# Side-chain changes in a minibinder against a pentapeptide repeat protein

The starting design is a 67-residue minibinder that lies against the C-terminal region of a pentapeptide repeat-containing protein from an Actinomycetes bacterium. All structures and binding effects described here come from evaluating computer models, not from measurement.

Target sequence: MQEISHLEILRSGTDIWNQWVAQKPAGFSIDLRGADLAHAKLSDANLAGADLSKARLFQAAITSADLSGANLSEANLAATDMRGANLAGANLSGANLSASDLTGANLSNADLSGADLSEAQVVLANCRGAIMTEMMGYGLNLSGTDLSGADLTGTKLPMAILADCVVDIATIWPVRHTPPAGEAPVT

Starting binder sequence: FDEQTIYKADGSSYLVQLLDNEGPEDEDDDEYVVLHTSVSGRITANIIPRADLDAYLAARGATRVDN

A model of the two together, with the target as the first chain:
Amino acid sequence: MQEISHLEILRSGTDIWNQWVAQKPAGFSIDLRGADLAHAKLSDANLAGADLSKARLFQAAITSADLSGANLSEANLAATDMRGANLAGANLSGANLSASDLTGANLSNADLSGADLSEAQVVLANCRGAIMTEMMGYGLNLSGTDLSGADLTGTKLPMAILADCVVDIATIWPVRHTPPAGEAPVT
Amino acid sequence: FDEQTIYKADGSSYLVQLLDNEGPEDEDDDEYVVLHTSVSGRITANIIPRADLDAYLAARGATRVDN
Repeated sequence: MQEISHLEILRSGTDIWNQWVAQKPAGFSIDLRGADLAHAKLSDANLAGADLSKARLFQAAITSADLSGANLSEANLAATDMRGANLAGANLSGANLSASDLTGANLSNADLSGADLSEAQVVLANCRGAIMTEMMGYGLNLSGTDLSGADLTGTKLPMAILADCVVDIATIWPVRHTPPAGEAPVT
Repeated sequence: FDEQTIYKADGSSYLVQLLDNEGPEDEDDDEYVVLHTSVSGRITANIIPRADLDAYLAARGATRVDN
């Protein structure tokens, strides 16, 4: 007898899914690796700790979902509505977040290394302690976001909008370094 | 503009740093992160294009400390 897949249960609706998850013991593993969730309606879903690596979430609605500690590495989250989602401690390394809306999301301590955030809205978000290294940030809007302790080493921010972000001395900026005096420019 | 310059205004300070975007390009396309430290020690950040930088700092009464 085959068990019903986690994807089939999730597709039954978020109320059914949330009731099902609530009955599981601590440490229960949610396996949605590579799941096709494009255009899915997952608002308010409890997906904490879920393995969504390489999932297709293109144009999904995930507002106010709990994705804390989830593995979203290399997921396709392009054009996804994640307003108010909890992504605290999530692994988003290498994810495609282009044109997504993360307004008001909690990304504290998330791993966004190598993510594509081109044209994303990360407005009034919590990015405290986030790993934001080597991102593609063309046109990224970070206005009003808390970047205290965030690491933006190697991130490209051309045409980015960053207004009134909260930062601290631990925030690392992707700034240009001048060669020592007397050296020729690198060709 | 230098890669890192300090400005002062009424007990607060601005640290202006050149962002590393896509390698060497026309200086007119340069963008800066401007870190404002208030008298209370709160730090806020803005990205300001080179073309707007002088007006941005002048509107805030900021004067250069280092050359």

Residues numbered above 100 belong to the target, and all others to the binder. The binder's fourth strand pairs with the target through backbone hydrogen bonds from Ile43, Ala45 and Ile47 to the stretch between Leu162 and Val167. Val33, Leu35 and Ala45 rest against Trp173, while Leu18 and Asp20 bind the backbone of the following loop. Each candidate is compared with the reference, the best design so far.

## Glutamate 3 to phenylalanine, leucine 19 to proline, glutamate 22 to asparagine

These changes are predicted to impair binding severely, and no reliable pose emerges. In the reference, Glu3 hydrogen-bonds to the Thr178 backbone, which a phenylalanine side chain cannot do. Proline may also distort the loop beside Pro174.

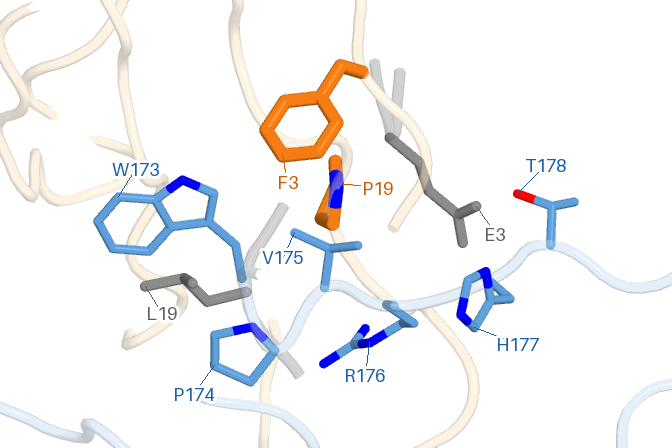
Phe3 and Pro19, overlaid on the earlier pose near Trp173 to Thr178, with old side chains gray, new ones orange and target residues blue. Dashes in these pictures mark polar contacts in a single prediction; a bond that most other predictions lack is treated as absent in the text.

## Leucine 18 to glutamate, asparagine 21 to valine, isoleucine 43 to valine

The predicted loss is large, and the binder's placement becomes uncertain. Valine cannot reproduce the side-chain hydrogen bond that Asn21 offers the Leu157 backbone, although the changes beside Arg176 and Val167 could matter as much.

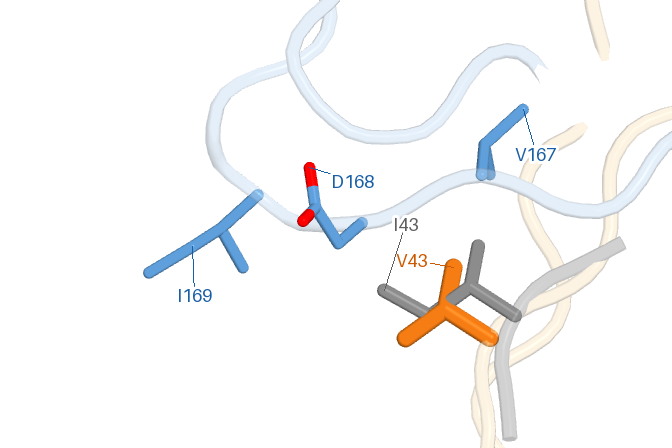
Isoleucine 43 to valine, beside Val167, Asp168 and Ile169.

## Leucine 18 to phenylalanine

This change is expected to reduce affinity. Both residues, in the second strand, lie against Arg176 and share a backbone hydrogen bond with it, so the contacts leave the loss unexplained.

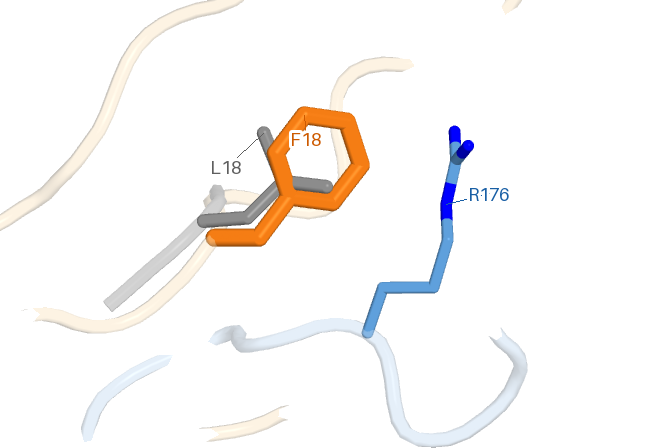
Leucine 18 to phenylalanine, beside Arg176.

## Aspartate 2 to glutamate, asparagine 21 to phenylalanine, glutamate 22 to aspartate

The candidate is predicted to impair binding and has no dependable pose. Of these loop residues, only Asn21 touches the target steadily in the reference, making its bond to Leu157 a plausible casualty.

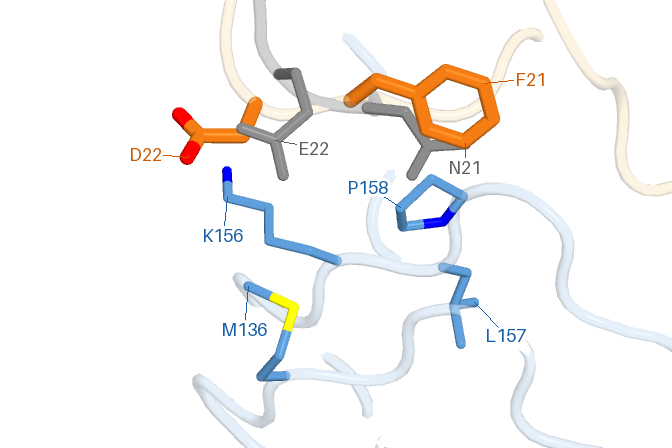
Phe21 and Asp22, with Met136, Lys156, Leu157 and Pro158.

## Leucine 18 to phenylalanine, glutamate 31 to aspartate, asparagine 46 to aspartate

A large predicted loss follows, without a settled pose. Phe18 is already unfavorable alone. In addition, the shorter Asp31 may miss the Met159 backbone that Glu31 reaches, and Asp46 would bring negative charge near Asp164.

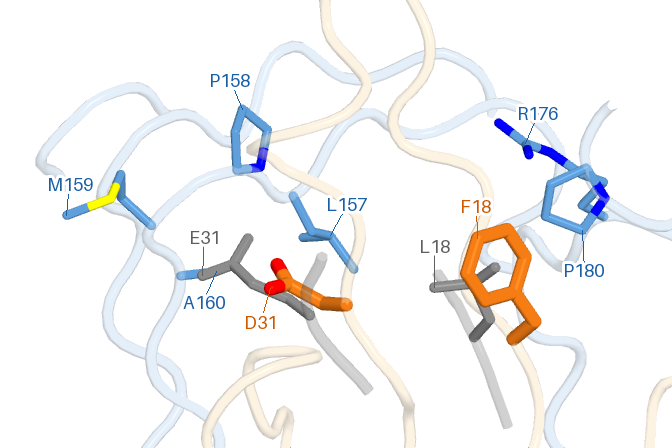
Phe18 and Asp31, with Leu157 to Ala160, Arg176 and Pro180.

## Isoleucine 43 to methionine

This change is predicted to improve binding, and the candidate becomes the reference. Methionine keeps the backbone bond to Val167 and the packing against Val167 and Asp168, while Glu3 loses its packing on Thr178. No new contact accounts for the gain, though a flexible, unbranched side chain may fit this surface more easily.

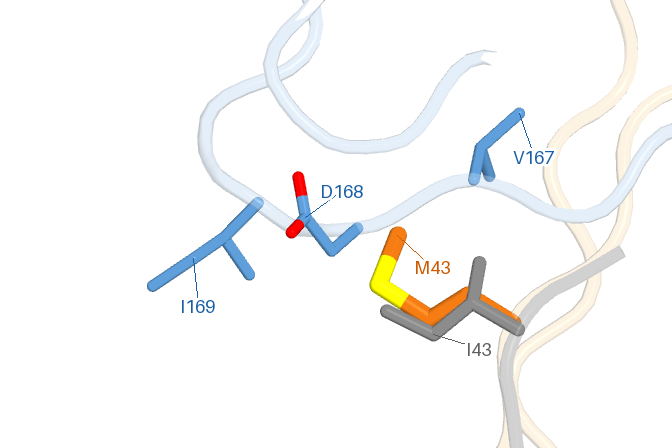
Isoleucine 43 to methionine, beside Val167, Asp168 and Ile169.

## Aspartate 20 to glutamine

Here the result is a predicted loss. Glutamine keeps the backbone bond to Pro174 but gives up the salt bridge and hydrogen bond with Lys156, and the contact with Val175. A new salt bridge between Asp30 and Arg176 apparently does not compensate.

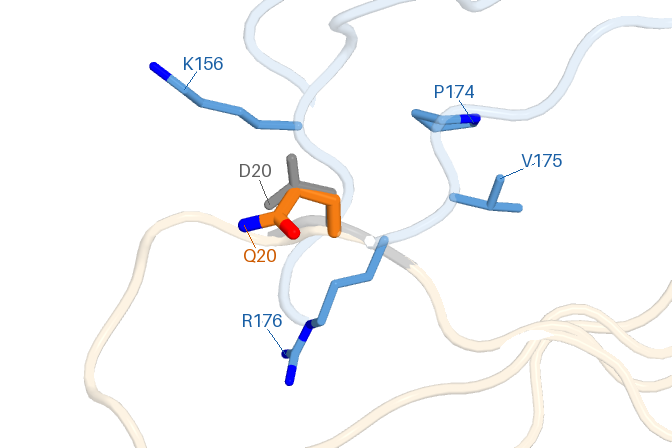
Aspartate 20 to glutamine, with Lys156 and Pro174 to Arg176.

## Valine 33 to asparagine, methionine 43 to tryptophan, isoleucine 47 to asparagine

Together these are expected to reduce affinity sharply, and no convincing pose remains. Polar asparagines probably suit neither Trp173, which Val33 covers, nor Leu157 and Leu162, which Ile47 covers. The effect of the bulky Trp43 cannot be separated from theirs.

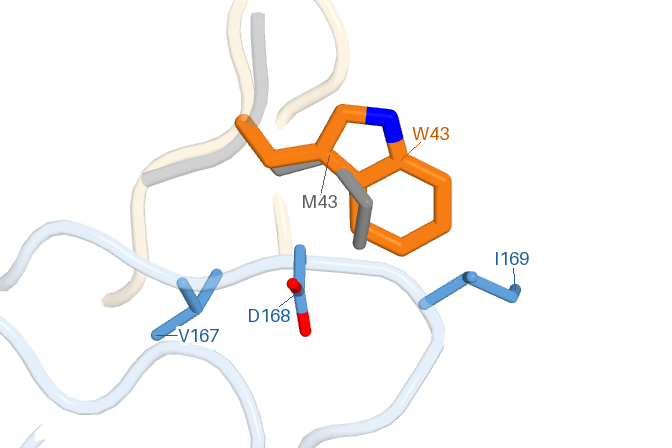
Methionine 43 to tryptophan, beside Val167, Asp168 and Ile169.

## Valine 33 to phenylalanine, threonine 44 to methionine, asparagine 46 to valine

This combination is predicted to impair binding greatly, leaving the pose unresolved. Phe33 may crowd Trp173, and Val46 lacks the amide with which Asn46 binds the Asp164 backbone. The original Thr44 only grazes the target.

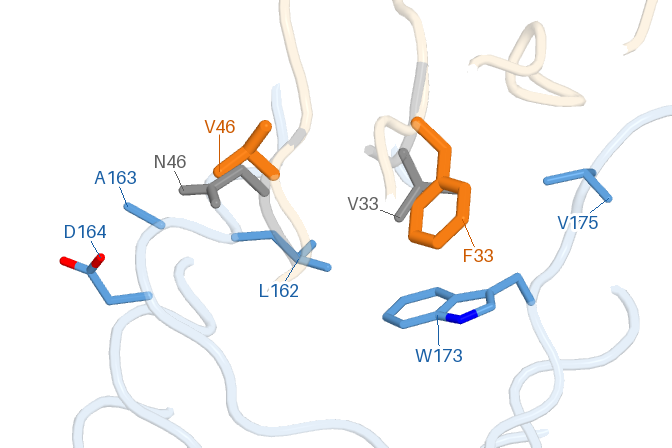
Val46 and Phe33, with Leu162 to Asp164, Trp173 and Val175.

## Leucine 18 to isoleucine, aspartate 20 to glutamate, methionine 43 to arginine

The outcome is a heavy predicted loss, with no trustworthy pose. Glu20 keeps its charge, but its extra length may misplace it against Lys156. Ile18 alters the shape presented to Arg176, and Arg43 puts a charge beside nonpolar Val167.

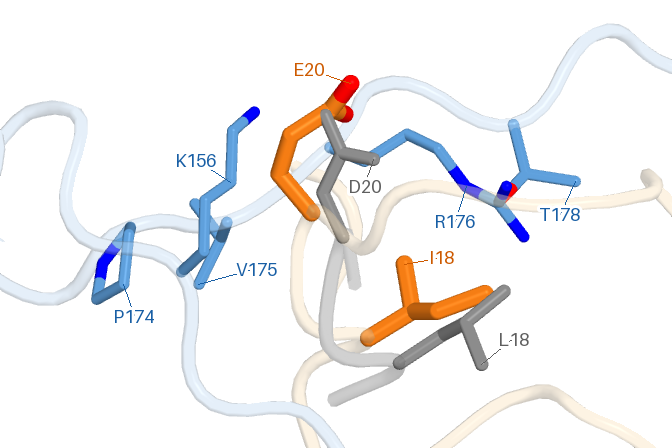
Glu20 and Ile18, with Lys156, Pro174 to Arg176 and Thr178.

## Leucine 35 to valine, isoleucine 47 to leucine, proline 49 to arginine

These changes are expected to enhance affinity, and all three pass into the reference. Leu47 keeps its hold on Leu162 and exchanges Leu157 for Ala160, while Leu19 now meets Leu157 and Asp30 pairs with Arg176. Val35 only brushes Val167 and Trp173, as Arg49 does Met159. The gain may reflect this redistributed packing, but no single change can be credited.

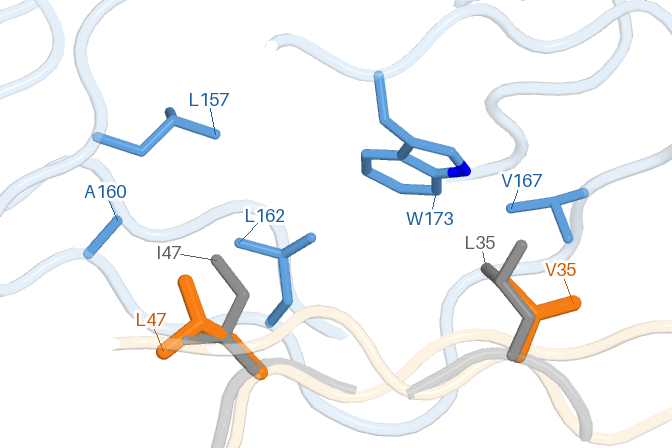
Leu47 and Val35, with Leu157, Ala160, Leu162, Val167 and Trp173.

## Glutamate 22 to aspartate, aspartate 28 to alanine, aspartate 30 to leucine

A predicted gain makes this candidate the reference. Glu22 by now rests against Lys156, and the shorter Asp22 adds a salt bridge to it. Leu30 trades the Arg176 salt bridge for packing on Pro180, while position 28 still has no steady contact. Phe1 also settles onto Pro179 and Pro180, and Glu3 hydrogen-bonds to His177. Both charge pairing and coverage of the prolines may contribute.

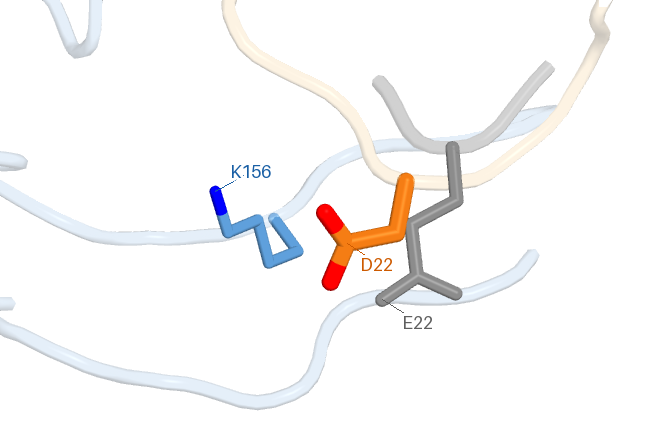
Glutamate 22 to aspartate, beside Lys156.

## Leucine 18 to alanine, leucine 19 to histidine, leucine 47 to phenylalanine

The candidate is predicted to impair binding substantially. Ala18 loses hold of Arg176 and Pro180, His19 barely reaches Leu157 and Pro174, and Phe1 leaves Thr178 to Pro180. Phe47 keeps its contacts and adds Leu157, which suggests that the damage lies mainly at positions 18 and 19.

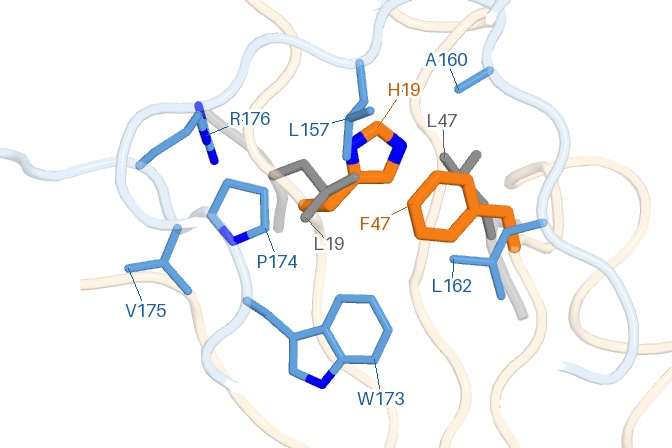
Phe47 and His19, with Leu157, Ala160, Leu162 and Trp173 to Arg176.

## Aspartate 20 to serine

This change is expected to reduce affinity. Serine keeps only the backbone bond to Pro174, losing Lys156 and Arg176. Phe1 also detaches, although Glu3 gains a bond to the Thr178 backbone. As with glutamine, a neutral side chain appears unable to hold the lysine.

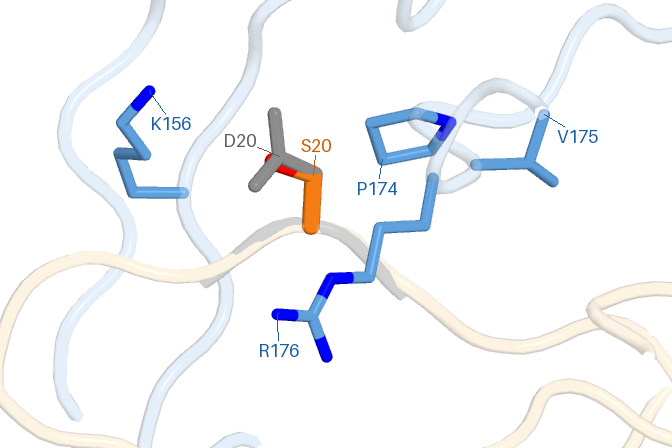
Aspartate 20 to serine, with Lys156 and Pro174 to Arg176.

## Leucine 30 to alanine, methionine 43 to isoleucine, leucine 47 to isoleucine

These changes bring a predicted loss. Ala30 no longer reaches Pro180, Ile43 lacks the Ile169 contact that Met43 now makes, and Ile47 shifts from Ala160 back to Leu157. Phe1 again loses its contacts, so reduced nonpolar coverage is a likely cause.

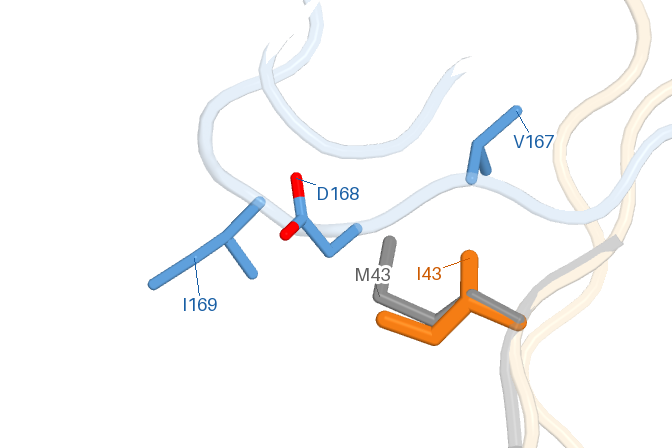
Methionine 43 to isoleucine, beside Val167, Asp168 and Ile169.

## The resulting design

The best design carries Asp22, Ala28, Leu30, Val35, Met43, Leu47 and Arg49. It is predicted to bind far better than the start, with a confidently modelled interface.

Final binder sequence: FDEQTIYKADGSSYLVQLLDNDGPEDEADLEYVVVHTSVSGRMTANLIRRADLDAYLAARGATRVDN

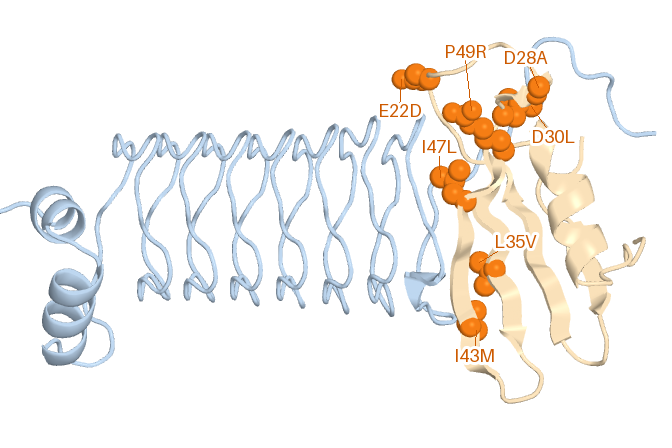
The final complex, with the target pale blue, the binder pale orange and side chains that differ from the start as orange spheres.

## What the target asks of a binder

The predictions favor a strand paired with the target's backbone through positions 43, 45 and 47, with aliphatic side chains at 33, 35 and 45 against Trp173. Single changes give the firmest preferences: methionine over isoleucine at 43, leucine over phenylalanine at 18, and aspartate over glutamine or serine at 20, facing Lys156.

Combined changes more tentatively support a second aspartate at 22, leucines at 19, 30 and 47, and Phe1 against the target's prolines. They also favor keeping Asn21, Glu31 and Asn46, whose polar side chains bind the target's backbone. The predictions argue against removing these hydrogen bonds, neutralizing position 20, shrinking Leu18, or placing polar groups against the nonpolar surface of Leu157, Leu162 and Trp173.